# Mutating a minibinder against a Sulfolobaceae DNA-binding protein

The starting design is a 76-residue, three-helix minibinder with no reliably predicted position on its target, a DNA-binding protein from Sulfolobaceae. All structures here are computed, and each mutation's effect is inferred from the predicted interface rather than measured.

Target sequence: MWREIPLHYIILEILKKRNAPITDEDLYNEVKKSVNYEISFSDFLKALMKLEIRGFITVTLIRENVRMINYIGEKE

Starting binder sequence: SWIARQFGRMQSLLRNFEELLAGKESPSYKRFLRLAPIQIAQMRALAERPETPEAVAEAIRVFRRFNRAGEDALDD

In silico complex, binder last:
Amino acid sequence: MWREIPLHYIILEILKKRNAPITDEDLYNEVKKSVNYEISFSDFLKALMKLEIRGFITVTLIRENVRMINYIGEKE
Amino acid sequence: SWIARQFGRMQSLLRNFEELLAGKESPSYKRFLRLAPIQIAQMRALAERPETPEAVAEAIRVFRRFNRAGEDALDD
Repeated sequence: MWREIPLHYIILEILKKRNAPITDEDLYNEVKKSVNYEISFSDFLKALMKLEIRGFITVTLIRENVRMINYIGEKE
Repeated sequence: SWIARQFGRMQSLLRNFEELLAGKESPSYKRFLRLAPIQIAQMRALAERPETPEAVAEAIRVFRRFNRAGEDALDD
């Protein structure tokens, strides 16, 4: 396919299936396994921030450079 | 309370932005960094008061402004 699946859709699908909190590093590794193209960690974190702003996830800094990601869904 | 939850999300987002986008030189990011502490302080003040319909309406407006500024910073 000449169009890539948007990164945020891939992230949300992984989080929905897992249905449990996951660190940013572990989630990044899962995302890399799911795609056939290179994704920088910076682009990955940027996608996470967009998802958090829109209310799909929470991103909690639990230590320096370690974040916990939790899926909360599309709620009104 | 809903307002207190939004206050917590805004604090988390600001910390994440400062960690993720450190050194980014864009007008949208600089504007977000300038506005976010003010908007967080506004939300904190609202969370400390009775959660009247008027307080919730104001909190929604503050949260929308914060989110728009954050999205602009990420898209820039």

Mutations are always in the binder. Each mutant is built on, and compared with, the best design so far, called the incumbent.

Mutant 1. L13I exchanges Leu13 in helix 1 for its isomer. With the binder unplaced, the leucine has no assignable partners. Predicted affinity shows no real departure from the incumbent. The mutant's position is just as uncertain, and the starting design stays.

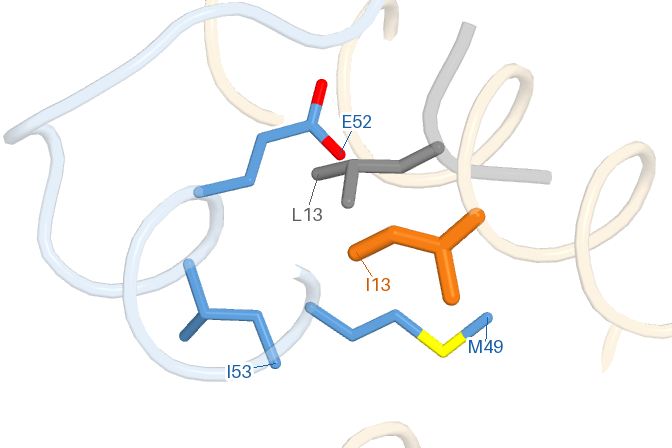
L13I with target Met49, Glu52 and Ile53; in the close-ups, the old side chain is gray, the new one orange and target residues blue. Dashes in these pictures mark polar contacts in a single prediction; the text counts only contacts that most of the models share.

Mutant 2. R9Y in helix 1 and E71W in helix 3 replace two charged residues, neither with known contacts, with aromatics. Think of the pair as a predicted downgrade to binding. No dependable arrangement emerges, and the effects of the two cannot be separated.

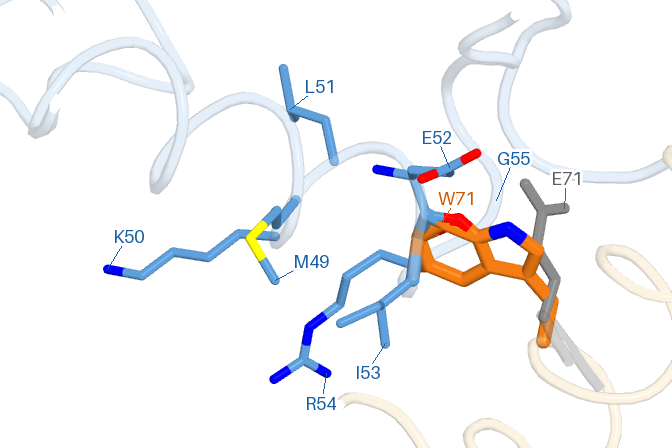
E71W with target residues Met49 through Gly55, the old binder laid onto the new pose.

Mutant 3. L74S makes Leu74 in helix 3, whose partners are also undefined, small and polar. The way I see it, this is a loss for predicted binding. Giving up hydrophobic surface may be the cost, but there are no trustworthy contacts to confirm that.

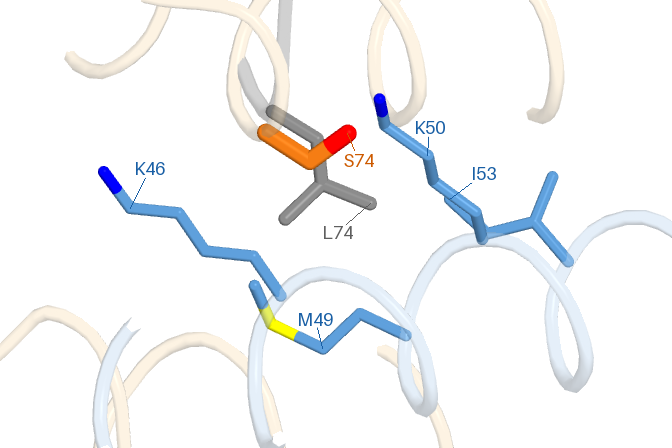
L74S with target Lys46, Met49, Lys50 and Ile53.

Mutant 4. N67Y and D75Y put tyrosines in place of Asn67 and Asp75 on helix 3 of the still unplaced binder. Predicted affinity declines from the incumbent. This mutant does not settle on the target either, so the cause stays open.

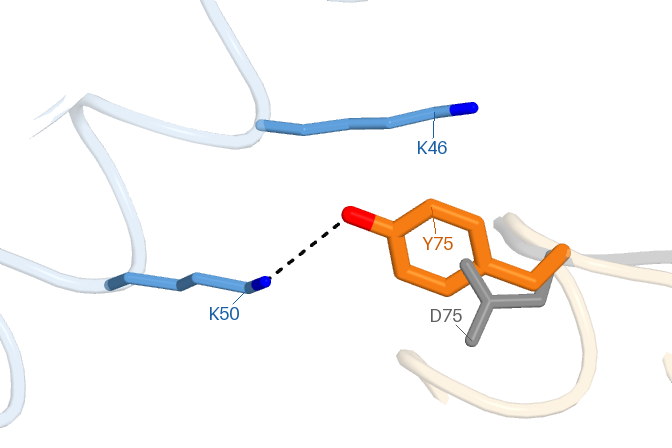
D75Y with target Lys46 and Lys50, the old binder laid onto the new pose.

Mutant 5. F17L and E19Q change helix 1, trading a ring for a smaller aliphatic group and an acid for a neutral amide. Neither old residue has defined partners. Think of the pair as a large upgrade to predicted binding. The binder now takes a definite position: Leu17 packs against target Met49, while Gln19 rests on target Leu61 and hydrogen-bonds to target Arg67 and the backbone of target Glu64. Leucine may fit the methionine more easily, and glutamine can donate hydrogen bonds where glutamate cannot. Neither is tested alone, so the credit belongs to the pair, and both carry forward.

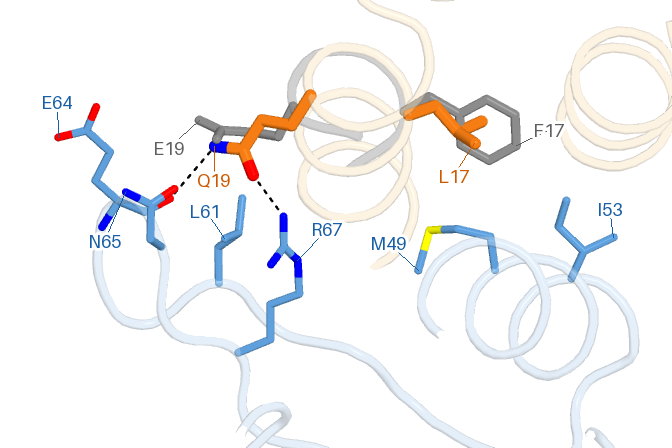
F17L and E19Q with target Met49, Ile53, Leu61, Glu64, Asn65 and Arg67.

Mutant 6. G70E adds a charged side chain in helix 3, where Gly70 just grazes target Ile53. As I read the prediction, this is a large loss for binding. The binder no longer docks reliably. Glycine probably lets the helix come close to the target, leaving little room for glutamate, so a faint contact need not mean spare space.

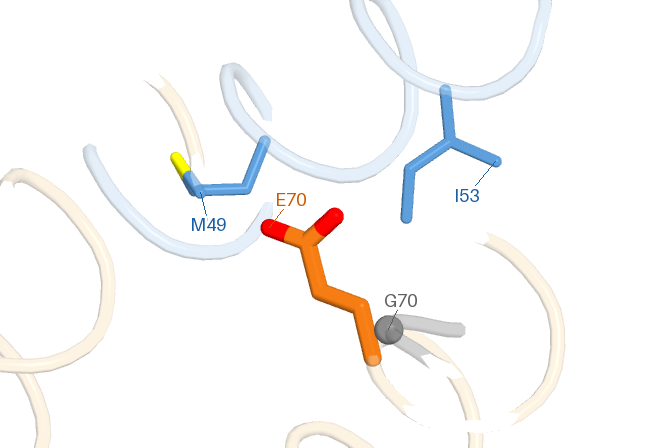
G70E with target Met49 and Ile53.

Mutant 7. R15S shortens Arg15 in helix 1, which lies against target Leu61. Computed affinity falls below the incumbent's. Serine hardly reaches that leucine, and two hydrogen bonds to the target backbone disappear: binder Asn16 to Val59, and binder Gln19 to Glu64. Arginine's long hydrocarbon stem probably supplies packing that steadies its neighbours.

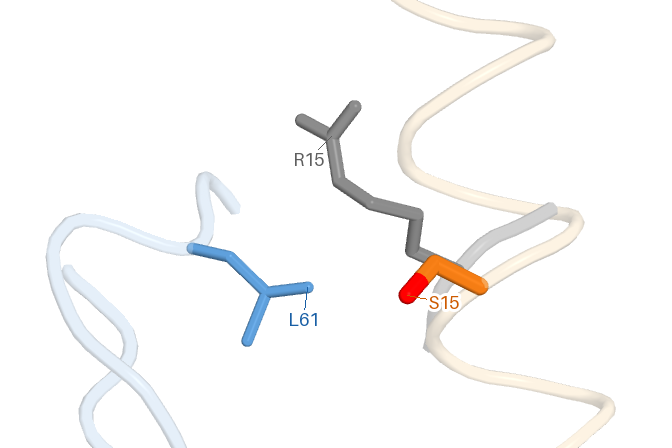
R15S with target Leu61.

Mutant 8. S12H replaces Ser12 in helix 1, which hydrogen-bonds to the backbone of target Val59. Think of it as a downgrade to modelled binding. Histidine leans on target Thr60 but gives up the bond. A short hydroxyl seems to suit this target strand better than a bulky ring.

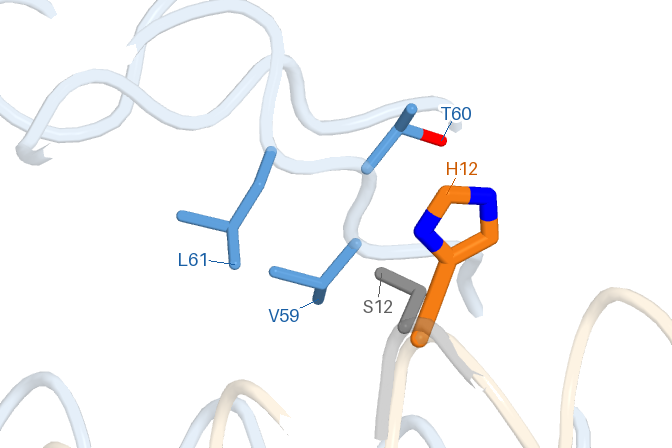
S12H with target Val59, Thr60 and Leu61.

Mutant 9. L13I is now made alongside Leu17 and Gln19, in a binder whose Leu13 packs against target Ile53. Predicted affinity improves on the incumbent, and L13I carries forward. Ile13 touches both target Glu52 and Ile53. Binder Ser12 and Asn16 gain hydrogen bonds to target Glu52, and Asn16 packs on target Val59 while leaving target Leu61 and Arg67. Binder Gln19 loses its bond to the target Glu64 backbone. Branching nearer the backbone may nudge the helix toward better polar partners. The same mutation is neutral in mutant 1, perhaps because such a fine adjustment needs an established interface.

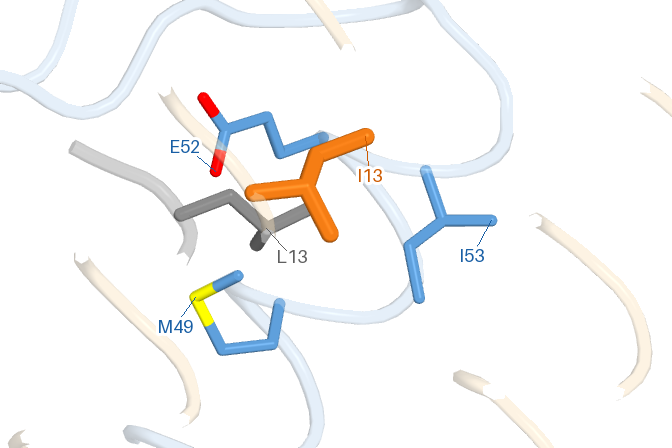
L13I with target Met49, Glu52 and Ile53.

Mutant 10. N16Q lengthens Asn16 in helix 1 by one methylene. The asparagine packs against target Met49 and Val59 and hydrogen-bonds to target Glu52 and the Val59 backbone. The way I see it, N16Q is a large predicted loss for binding. Glutamine keeps the packing and the backbone bond and reaches target Leu61 and Arg67, but lets go of Glu52. Binder Ser12 also loses that glutamate, and binder Gln19 loses target Leu61 and Asn65. New contacts, from binder Arg9 to the target Glu52 backbone and from binder Ile13 to target Met49, do not compensate. The extra length apparently upsets a closely fitted polar network.

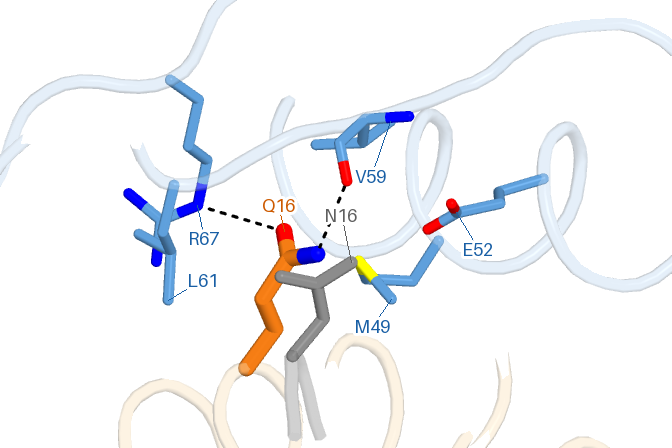
N16Q with target Met49, Glu52, Val59, Leu61 and Arg67.

Mutant 11. E71Y and L74D both alter helix 3. Glu71 packs on target Ile53 and forms a salt bridge with target Arg54, while Leu74 sits among target Lys46, Met49 and Lys50. Think of the pair as a severe downgrade to predicted binding. The complex becomes poorly defined. Removing a charge pair and putting an acid into a hydrophobic contact could each hurt, though this mutant cannot tell them apart.

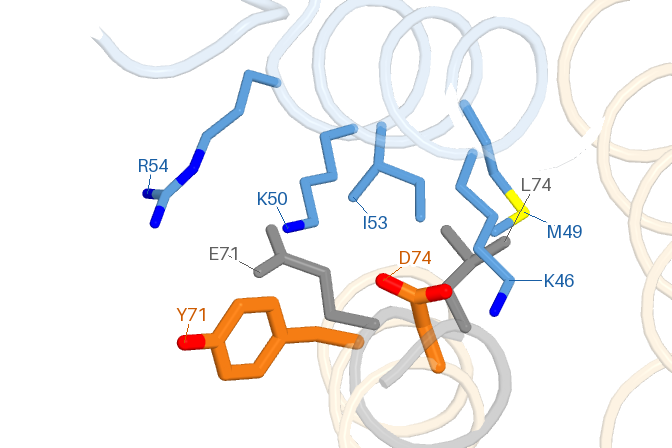
E71Y and L74D with target Lys46, Met49, Lys50, Ile53 and Arg54.

Mutant 12. R9P in helix 1 and G70L in helix 3 change two neighbours of target Ile53: binder Arg9 hydrogen-bonds to its backbone, and binder Gly70 brushes it. I read the pair as a large loss for computed binding. No reliable placement remains. Proline may disrupt helix 1, and leucine may crowd position 70 as glutamate seems to, but neither effect is isolated.

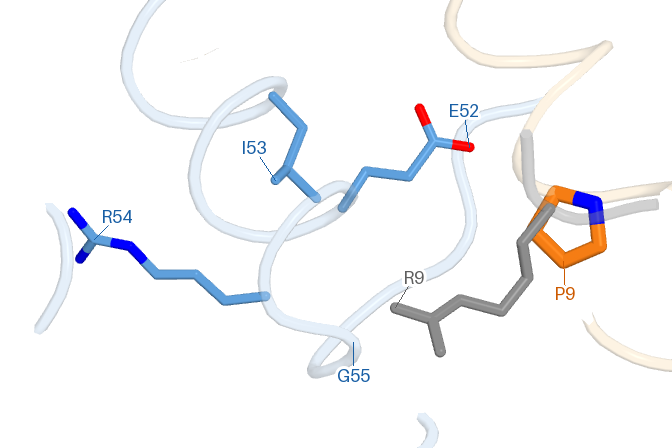
R9P with target Glu52, Ile53, Arg54 and Gly55, the mutant laid onto the earlier design's pose.

Mutant 13. N67V replaces binder Asn67 in helix 3, which packs against target Ile53 and hydrogen-bonds to its backbone. Expected affinity declines from the incumbent. Valine keeps the packing but has no polar group for the bond, which is the likely cost. Binder Lys24 also loses its closeness to the like-charged target Lys46, but any relief is evidently too small to compensate.

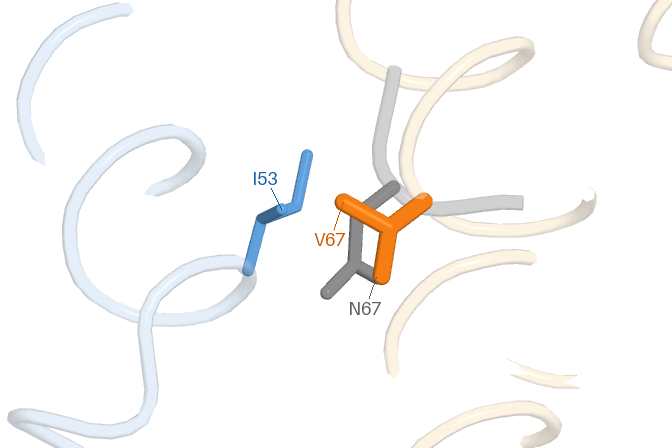
N67V with target Ile53.

Mutant 14. L74F puts an aromatic ring where Leu74 of helix 3 meets target Lys46, Met49 and Lys50. Think of it as a major downgrade to predicted binding. The binder loses its defined position. Phenylalanine is hydrophobic too, so size or shape is the probable trouble: a rigid ring may not fit between the methionine and the lysine stems.

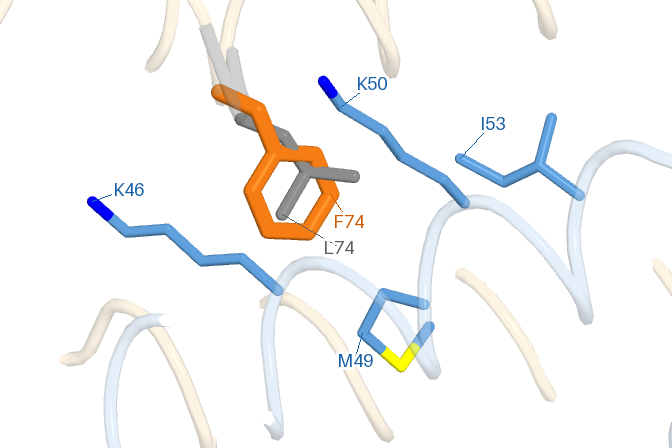
L74F with target Lys46, Met49, Lys50 and Ile53, the mutant laid onto the earlier design's pose.

Mutant 15. N16Y places tyrosine where Asn16 of helix 1 engages target Met49, Glu52 and Val59. The way I see it, this is a heavy loss for modelled binding. The placement is too uncertain to give new contacts. Together with N16Q, the result suggests that this site has little tolerance for anything longer than asparagine.

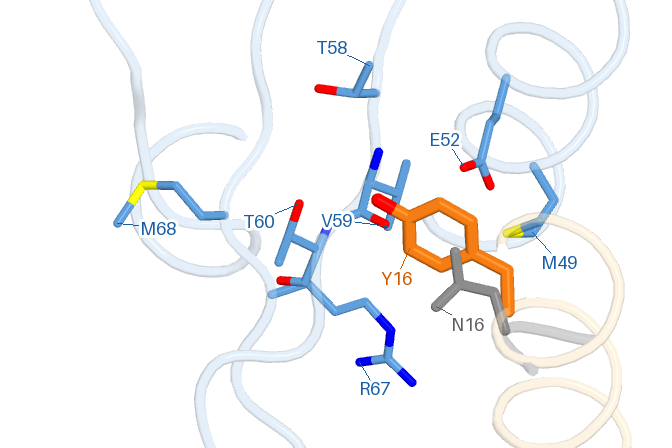
N16Y with target residues including Met49, Glu52, Val59 and Arg67, the mutant laid onto the earlier design's pose.

Mutant 16. E71S shortens and neutralizes Glu71 in helix 3, the partner of target Ile53 and Arg54. Predicted affinity drops below the incumbent's. Serine only skims the isoleucine and makes no salt bridge, while binder Lys24 again parts from target Lys46. Glutamate probably contributes in two ways, through its stem and its charged tip.

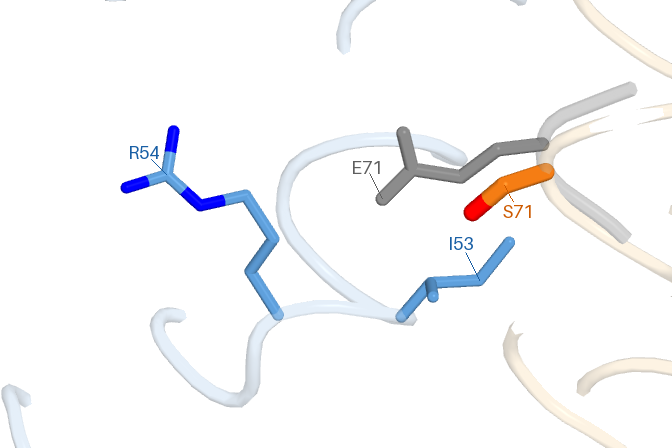
E71S with target Ile53 and Arg54.

Mutant 17. N16Q is combined with M43A in helix 2. Binder Asn16 contacts target Met49, Glu52 and Val59, whereas Met43 has no consistent target partner. Think of the pair as a predicted downgrade to binding. As in mutant 10, Gln16 trades target Glu52 for Leu61 and Arg67, binder Ser12 and Gln19 lose the same contacts, and binder Ile13 gains target Met49. The decline is milder than with N16Q alone, so M43A may soften it, though the contacts do not show how.

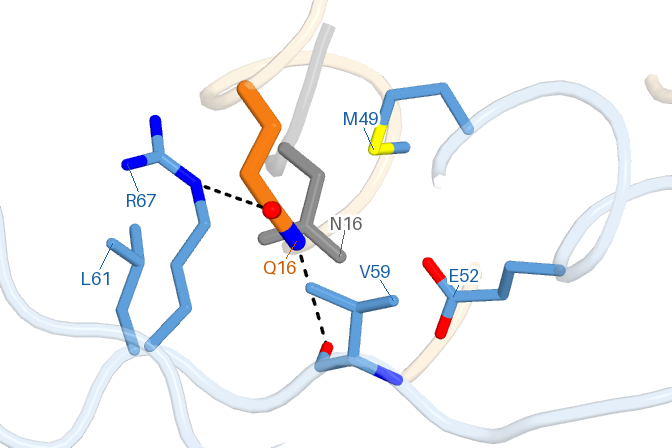
N16Q with target Met49, Glu52, Val59, Leu61 and Arg67.

Mutant 18. F63K swaps Phe63 in helix 3, which makes no lasting target contact, for a flexible, positive side chain. I see it as a gain for predicted binding, and it joins the incumbent. Lys63 touches target Ile53 only lightly, which hardly explains the gain. Longer-range attraction to target Glu76 is conceivable, but no salt bridge is seen.

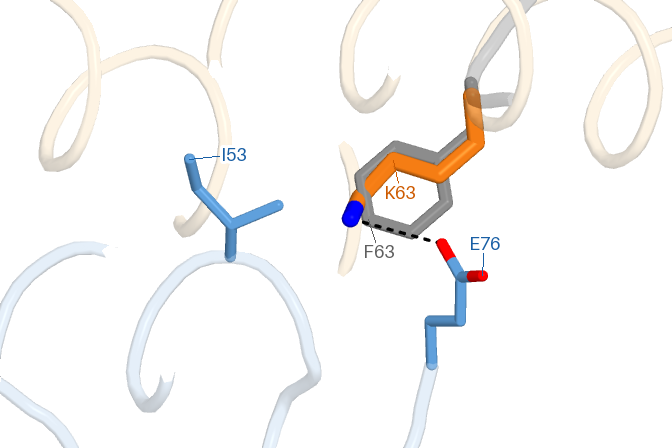
F63K with target Ile53 and Glu76.

Mutant 19. Q39D introduces an acid in helix 2, where Gln39 has no regular contact with the target. Predicted affinity is essentially unchanged, so the incumbent stays. Aspartate finds no partner either, as expected for a position away from the interface.

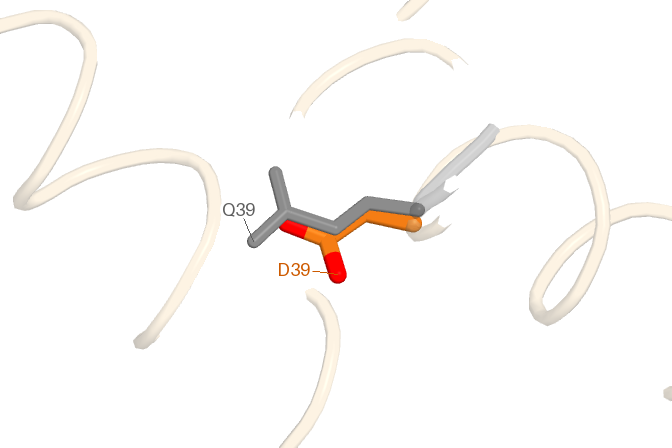
Q39D, with no target residue close enough to be drawn.

The best design overall is mutant 18, which carries L13I, F17L, E19Q and F63K. Its predicted binding is far better than the starting design's, and its interface is modelled with confidence.

Final binder sequence: SWIARQFGRMQSILRNLEQLLAGKESPSYKRFLRLAPIQIAQMRALAERPETPEAVAEAIRVKRRFNRAGEDALDD

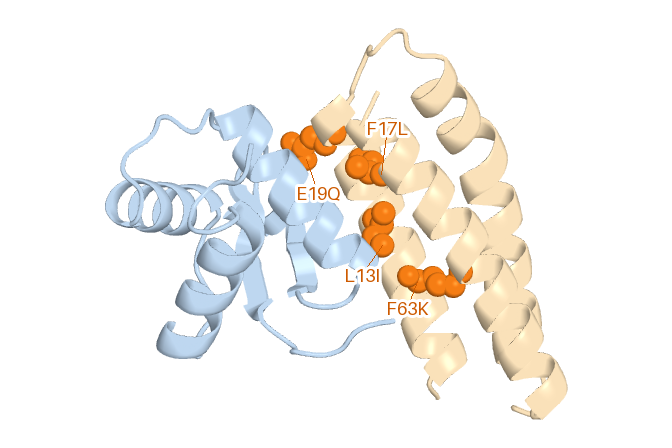
The whole final complex, with the target pale blue, the binder pale orange and the side chains that differ from the start as orange spheres.

What does this target want from a binder? The predictions favor aliphatic side chains against the helical surface around target Met49 and Ile53. Binder Ile13, Leu17 and Leu74 supply them, and binder Leu20, never varied here, extends the packing to target Leu45 and Lys46.

Along binder helix 1, the predictions favor short polar residues, Ser12 and Asn16, which both hydrogen-bond to target Glu52 and the Val59 backbone. Nearby, a long arginine is preferred to serine at position 15, and Gln19 reaches target Leu61 and Asn65. On helix 3 they favor Asn67 against target Ile53 and an acid, Glu71, opposite target Arg54. Binder Asp75 makes a similar salt bridge with target Lys50, and lysine is preferred to phenylalanine at position 63 for reasons that remain unclear.

The predictions argue against enlarging binder positions 12 and 16, adding bulk at Gly70, trimming Glu71, or making Leu74 polar or aromatic. At these positions they favor a close fit and well-matched polar partners over a larger side chain.